# Nanobody substitutions against a glutaredoxin domain-containing protein

The target was a glutaredoxin domain-containing protein from Candidatus Schekmanbacteria.

Target sequence: MNYDGILFLLRNDKKFCPNCEELRSIWLQNNLSKKIEIKHIDWEDRSEVIKALGEKGCPQFQILTDDKIPGIEVKEYNRNRYLTSVYDISLWWNKKYGAPVRASKE

Starting nanobody, numbered sequentially along the chain: QVQLQESGGGLVQAGGSLRLSCAGSGRTSGIFLMAWFRQAPGKEREFVSSILVLNDSTVYRDSVKGRFTIARDNAANAVYLQMNSLKPEDTAVYYCAAWVSGGKSFYWGQGTQVTVSS

Modelled complex:
Amino acid sequence: MNYDGILFLLRNDKKFCPNCEELRSIWLQNNLSKKIEIKHIDWEDRSEVIKALGEKGCPQFQILTDDKIPGIEVKEYNRNRYLTSVYDISLWWNKKYGAPVRASKE
Amino acid sequence: QVQLQESGGGLVQAGGSLRLSCAGSGRTSGIFLMAWFRQAPGKEREFVSSILVLNDSTVYRDSVKGRFTIARDNAANAVYLQMNSLKPEDTAVYYCAAWVSGGKSFYWGQGTQVTVSS
């Protein structure tokens, strides 16, 4: 199965991530499970997302395609392209899949 | 900008039940998630349960699954926590919280005390 991206979300066992839950709801309601893989990150062990994307925050969305979407500033770490805000992630999903945009650009 | 008011706390014996309520007012249109947290004396505030405004999808901390139920009133910016089979370990101040889409922190209520005697 070739995914277009990986969404890194915090596992809600010790800390709660509301922004992660917002993106999960968009992912479910827009049937993105065949396009975007979810990986859960433990609060105490952020090593997987740090190794992939260079920073420990959640949510983070790693882009696995060559798509370039105007108006979105893509971050990069070790050739891995990624986004870290609900706005940028939902906008990327909007342009790619027609999913709703959430939050506003600051 | 969002104001939250909890009610329904009190003293109850172990095995008993309480229903907490939280009413929201102010600029509530951007709220996508409402939640309950709790804080026992000398401990960090901890997540209890949440509900998404769009579809009523719920999340529970493992220690309350099957005992607590979160629900939302569609006509009001209100959230409820039905707490059954209460244990002394559930004793805490319970806080209502709301999250605006894309936000960086919760809006908090003032809290309501729940005391479960053994």

All structures and effects on binding described here were computed, and none was measured.

## CDR3 and the target surface around Pro18 and Asn19

The first variant carried G103R in CDR3 of the binder, where the backbone of Gly103 had formed a hydrogen bond with target Asn19. Predicted affinity fell relative to the starting design, which remained the running best. The variant could not be placed reliably on the target. Glycine permits backbone angles that other residues adopt poorly, so arginine may have disturbed the loop shape needed to reach Asn19.

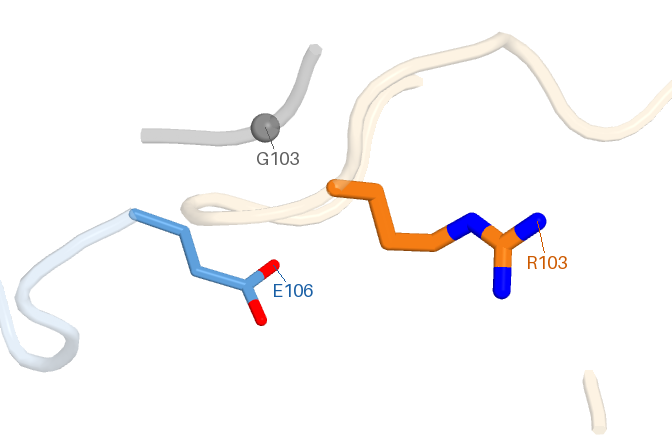
G103R is shown with target Glu106, with the old side chain in gray, the new one in orange and target residues in blue. Each close-up shows one of several predicted models, with close polar atoms joined by dashes; the text goes by what most predictions agree on, which may be fewer bonds.

G103Y put an aromatic ring at the same position, again replacing the glycine whose backbone bonded to target Asn19. The result was a large fall in predicted affinity, and the substitution was dropped. No dependable binding geometry emerged. Since both a flexible, charged side chain and a rigid, aromatic one were disfavored, the position probably needed the small size or backbone freedom of glycine.

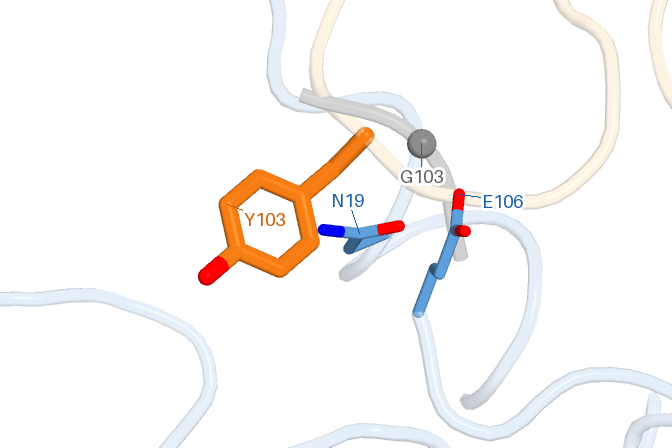
G103Y is shown with target Asn19 and Glu106.

F106L changed a CDR3 phenylalanine that rested against target Phe16 and Pro18. Predicted affinity fell, leaving the starting design as the running best. The position of this variant on the target was uncertain. Leucine is hydrophobic but lacks the flat face that aromatic rings present to proline and to other rings, so it probably covered this patch less well.

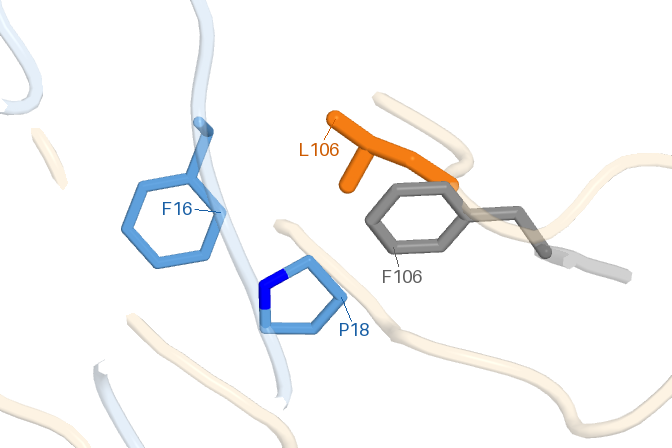
F106L is shown with target Phe16 and Pro18.

V100K introduced a positive charge at a CDR3 position where valine had made no persistent contact with the target. Predicted affinity rose sharply, and this variant became the running best. Lys100 made no persistent contact either, although a salt bridge appeared elsewhere, between binder framework residue Glu44 and target Lys15. The benefit may have been indirect, through the shape or solvation of the loop, but the contacts did not establish a mechanism.

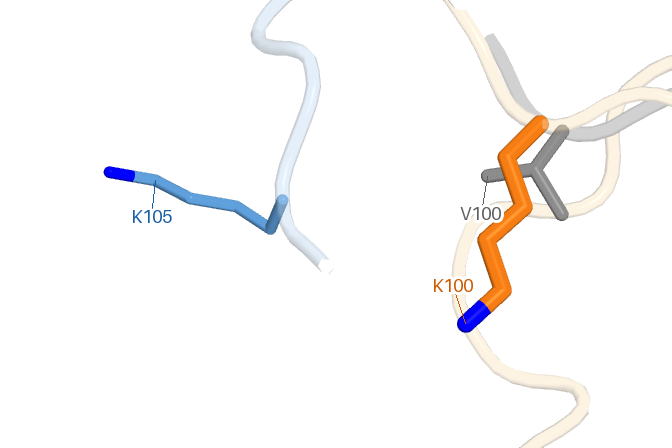
V100K is shown with target Lys105.

With Lys100 in place, W99S replaced a CDR3 tryptophan that lay against target Pro18 and Asn19 and also hydrogen-bonded to Asn19. The substitution caused a steep fall in predicted affinity and was not kept. The modelling yielded no trustworthy arrangement of the complex. Tryptophan combines a broad ring surface with a hydrogen-bond donor, and serine, although it can form hydrogen bonds, was probably too short to fill either role here.

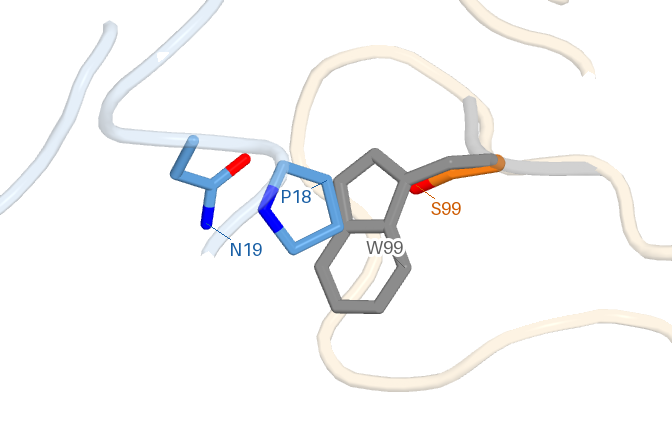
W99S is shown with target Pro18 and Asn19, with the variant laid onto the earlier design's pose.

## The CDR surfaces facing Glu22 and Phe16

F32I altered CDR1, where the binder's phenylalanine touched target Pro18 and Glu22. Predicted affinity was essentially unchanged, so the running best kept Phe32. Ile32 maintained the contact with Glu22 but lost the one with Pro18. This suggested that an aromatic ring was dispensable at this position and that a branched hydrophobic side chain could serve about as well.

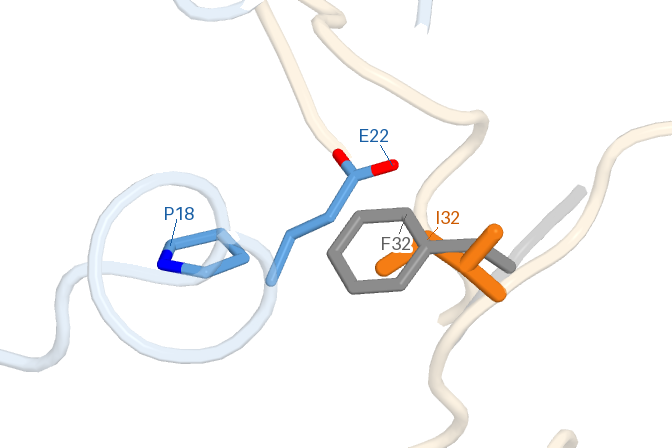
F32I is shown with target Pro18 and Glu22.

S101R lengthened a CDR3 side chain and gave it a positive charge, at a site where serine hydrogen-bonded to target Glu22. Predicted affinity fell far below that of the running best, and Ser101 was retained. The variant had no well-defined placement on the target. Arginine can pair with glutamate in principle, but it was probably too large for a space in which the short serine already reached its partner.

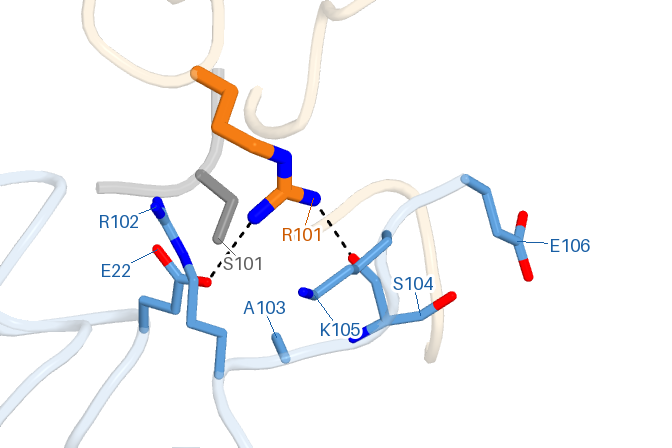
S101R is shown with target Glu22 and the target stretch from Arg102 to Glu106.

The next variant combined L54A in CDR2 with G102L in CDR3. Binder Leu54 had only grazed target Arg102, while the backbone of binder Gly102 had hydrogen-bonded to target Glu22. Together the substitutions produced a large fall in predicted affinity, and neither was carried forward.

The modelled interface was rearranged. Ala54 now met target Gln29, and Leu102 lay against target Ala103 and Ser104 in place of the backbone bond to Glu22. Binder Leu33 exchanged its contact with target Pro18 for one with Glu21, while binder Leu52 touched target Arg24 and binder Ser57 hydrogen-bonded to it. The salt bridge from binder Glu44 to target Lys15 and the hydrogen bond from binder Trp99 to target Asn19 were lost. The new contacts apparently did not compensate for the old ones, though this variant alone could not show which substitution was responsible.

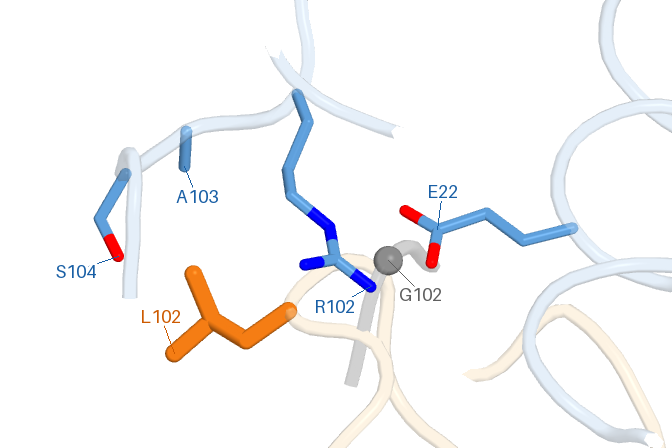
G102L is shown with target Glu22, Arg102, Ala103 and Ser104, with the old binder laid onto the new pose.

S50T added a methyl group to a CDR2 serine that sat against target Phe16. There was no appreciable change in predicted affinity, and the running best stayed as it was. Thr50 still touched Phe16, but binder Phe106 no longer did. The site appeared to accept a slightly larger side chain, with any benefit perhaps offset by the contact lost nearby.

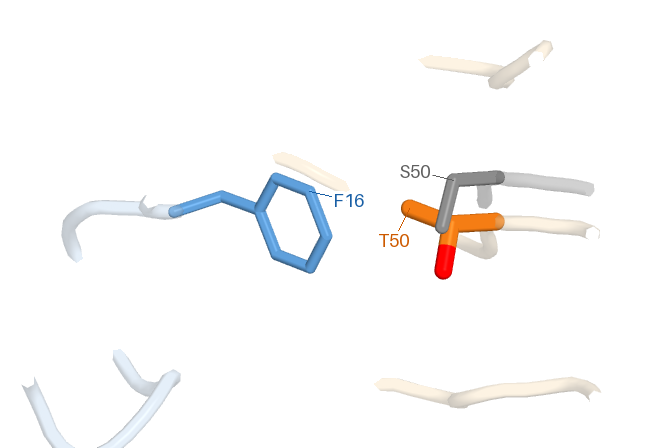
S50T is shown with target Phe16.

L33I in CDR1 was then paired with S101R in CDR3. In the running best, Leu33 contacted target Phe16 and Pro18, and Ser101 hydrogen-bonded to target Glu22. Predicted affinity again fell steeply, and the pair was discarded. No reliable complex was obtained. Because S101R had caused a large fall by itself, it was sufficient to account for this outcome, and the effect of isoleucine at position 33 remained unknown.

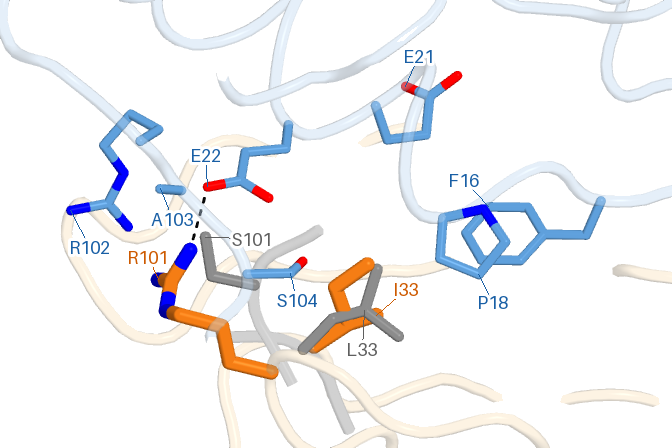
S101R and L33I are shown with target residues including Phe16, Pro18, Glu21, Glu22, Arg102 and Ala103.

## CDR3 positions 100 to 102

S101L placed an uncharged, hydrophobic side chain where the binder's serine had hydrogen-bonded to target Glu22. A large fall in predicted affinity followed, so the running best was unchanged. The way this variant sat on the target could not be resolved. Leucine resembled arginine in being larger than serine but carried no charge, which pointed to crowding or loss of the hydroxyl as the shared problem.

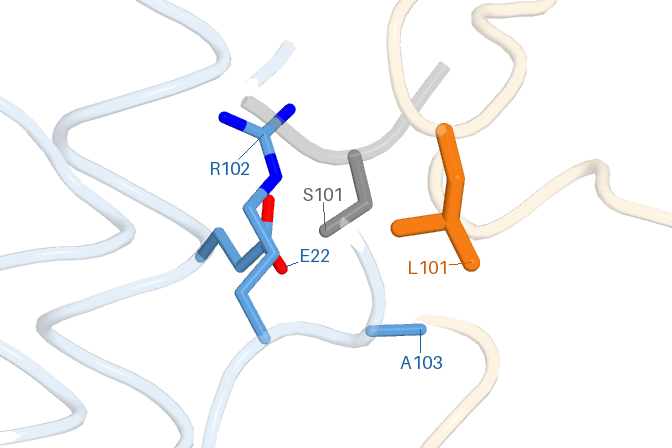
S101L is shown with target Glu22, Arg102 and Ala103.

K100L returned a hydrophobic residue to binder position 100, where lysine had no lasting contact with the target. Predicted affinity fell, and Lys100 was kept. Leu100 likewise formed no lasting contact. Lysine had now outperformed both valine and leucine, consistent with a preference for a charged or polar side chain, although direct contacts did not explain the difference.

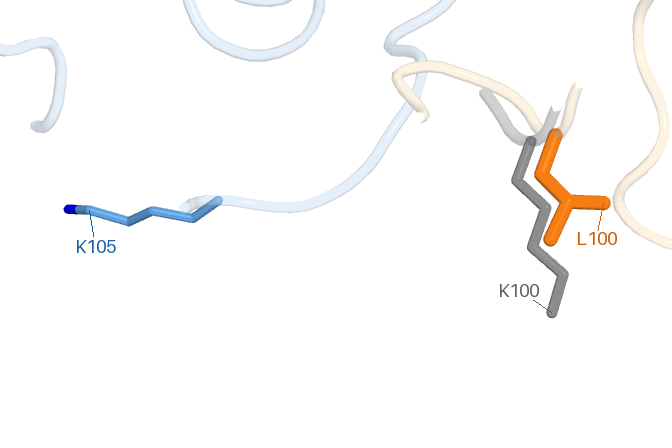
K100L is shown with target Lys105.

G102L was next made on its own, replacing the binder glycine whose backbone hydrogen-bonded to target Glu22. Predicted affinity fell markedly, and the glycine stayed in the running best. The variant did not settle into a credible position on the target. G102L was therefore enough to cause a large fall without L54A, whose own effect remained unknown. The loop probably approached the target too closely here, or turned too tightly, to accommodate leucine.

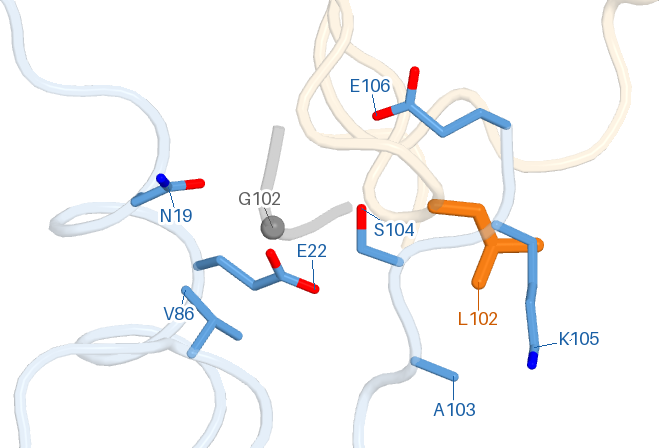
G102L is shown with target residues including Asn19, Glu22, Val86 and Ala103, with the variant laid onto the earlier design's pose.

## CDR2 and CDR3 along the target's helical face

L52I moved the branch point of a CDR2 side chain that had only brushed target Ser25. Predicted affinity rose, and the variant, now carrying both Lys100 and Ile52, became the running best. Ile52 made light contact with target Glu21 as well as Ser25. Branching closer to the backbone may have improved the fit against the helix or steadied CDR2, but such marginal contacts offered only a partial explanation.

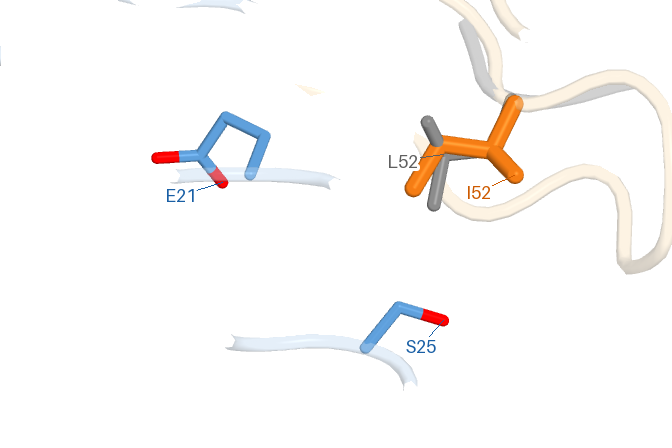
L52I is shown with target Glu21 and Ser25.

S101A removed the hydroxyl from the binder serine, which in the new running best hydrogen-bonded to both target Glu22 and the backbone of target Ala103. The substitution led to a fall in predicted affinity and was not adopted. Ala101 made only glancing contact with target Glu22, Arg102 and Ala103. Binder Trp99 lost its packing and hydrogen bond with target Asn19, and the backbone bond from binder Gly103 to Asn19 also disappeared.

New contacts formed between binder Phe32 and target Ser25 and between binder Arg61 and target Lys14, along with a backbone hydrogen bond from binder Asp62 to target Asp13. The serine hydroxyl thus seemed to help hold the neighboring CDR3 residues in place. Alanine cost less than arginine or leucine had in the earlier background, suggesting that small size and hydrogen bonding both mattered.

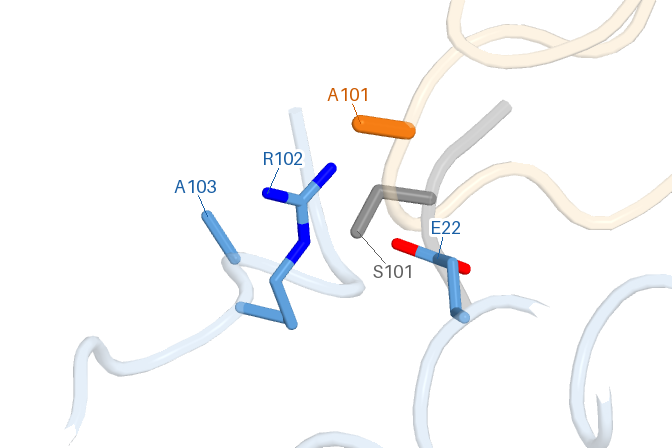
S101A is shown with target Glu22, Arg102 and Ala103.

V53L in CDR2 was combined with F106W in CDR3. Val53 had no consistent contact with the target, whereas Phe106 lay against target Phe16 and Pro18. Predicted affinity rose, and both substitutions entered the running best. Leu53 still had no consistent contact, and Trp106 engaged the same target residues as the phenylalanine. A broader ring may have covered Phe16 and Pro18 more fully, which would agree with the fall seen for leucine at this position. Neither substitution was tested alone, however, so the gain could not be assigned to one of them.

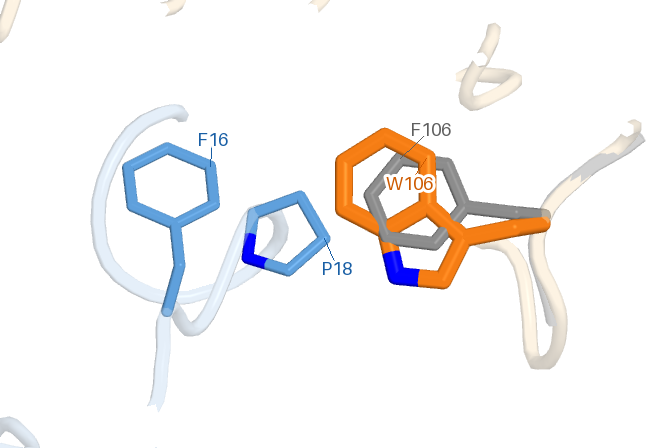
F106W is shown with target Phe16 and Pro18.

## The resulting interface

The best design overall carried L52I, V53L, V100K and F106W. Its predicted affinity was far higher than that of the starting nanobody, and its interface was modelled with confidence.

Final sequence: QVQLQESGGGLVQAGGSLRLSCAGSGRTSGIFLMAWFRQAPGKEREFVSSIILLNDSTVYRDSVKGRFTIARDNAANAVYLQMNSLKPEDTAVYYCAAWKSGGKSWYWGQGTQVTVSS

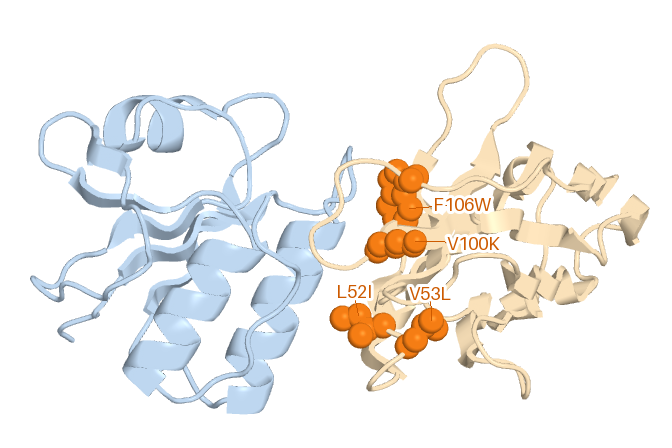
The whole final complex is shown with the target in pale blue, the binder in pale orange and the side chains that differ from the start as orange spheres.

The predictions favored a binder that covered target Phe16 and Pro18 with hydrophobic and aromatic side chains. Binder Leu33, Phe47, Ser50, Val59 and Trp106 surrounded Phe16, while Phe32, Trp99 and Trp106 met Pro18. Tryptophan was preferred over serine at binder position 99, and an aromatic ring over leucine at 106. Position 32 tolerated isoleucine and position 50 tolerated threonine.

Against target Asn19 and Glu22, the predictions favored a compact CDR3 segment of Ser101, Gly102 and Gly103. The serine hydrogen-bonded to target Glu22 and the backbone of target Ala103, and the glycine backbones bonded to Glu22 and Asn19, respectively. Lysine at binder position 100 and isoleucine at 52 were also favored, for reasons the contacts left largely open, and Leu53 was supported only in combination with Trp106. Further polar contacts, from binder Glu44 to target Lys15, binder Asn55 to target Ser25 and binder Lys104 to target Glu106, were present but were not probed by substitution.

The changes to avoid, according to the predictions, were bulky side chains at binder positions 101 to 103, removal of the Ser101 hydroxyl, loss of the aromatic rings at 99 and 106, and valine or leucine at 100.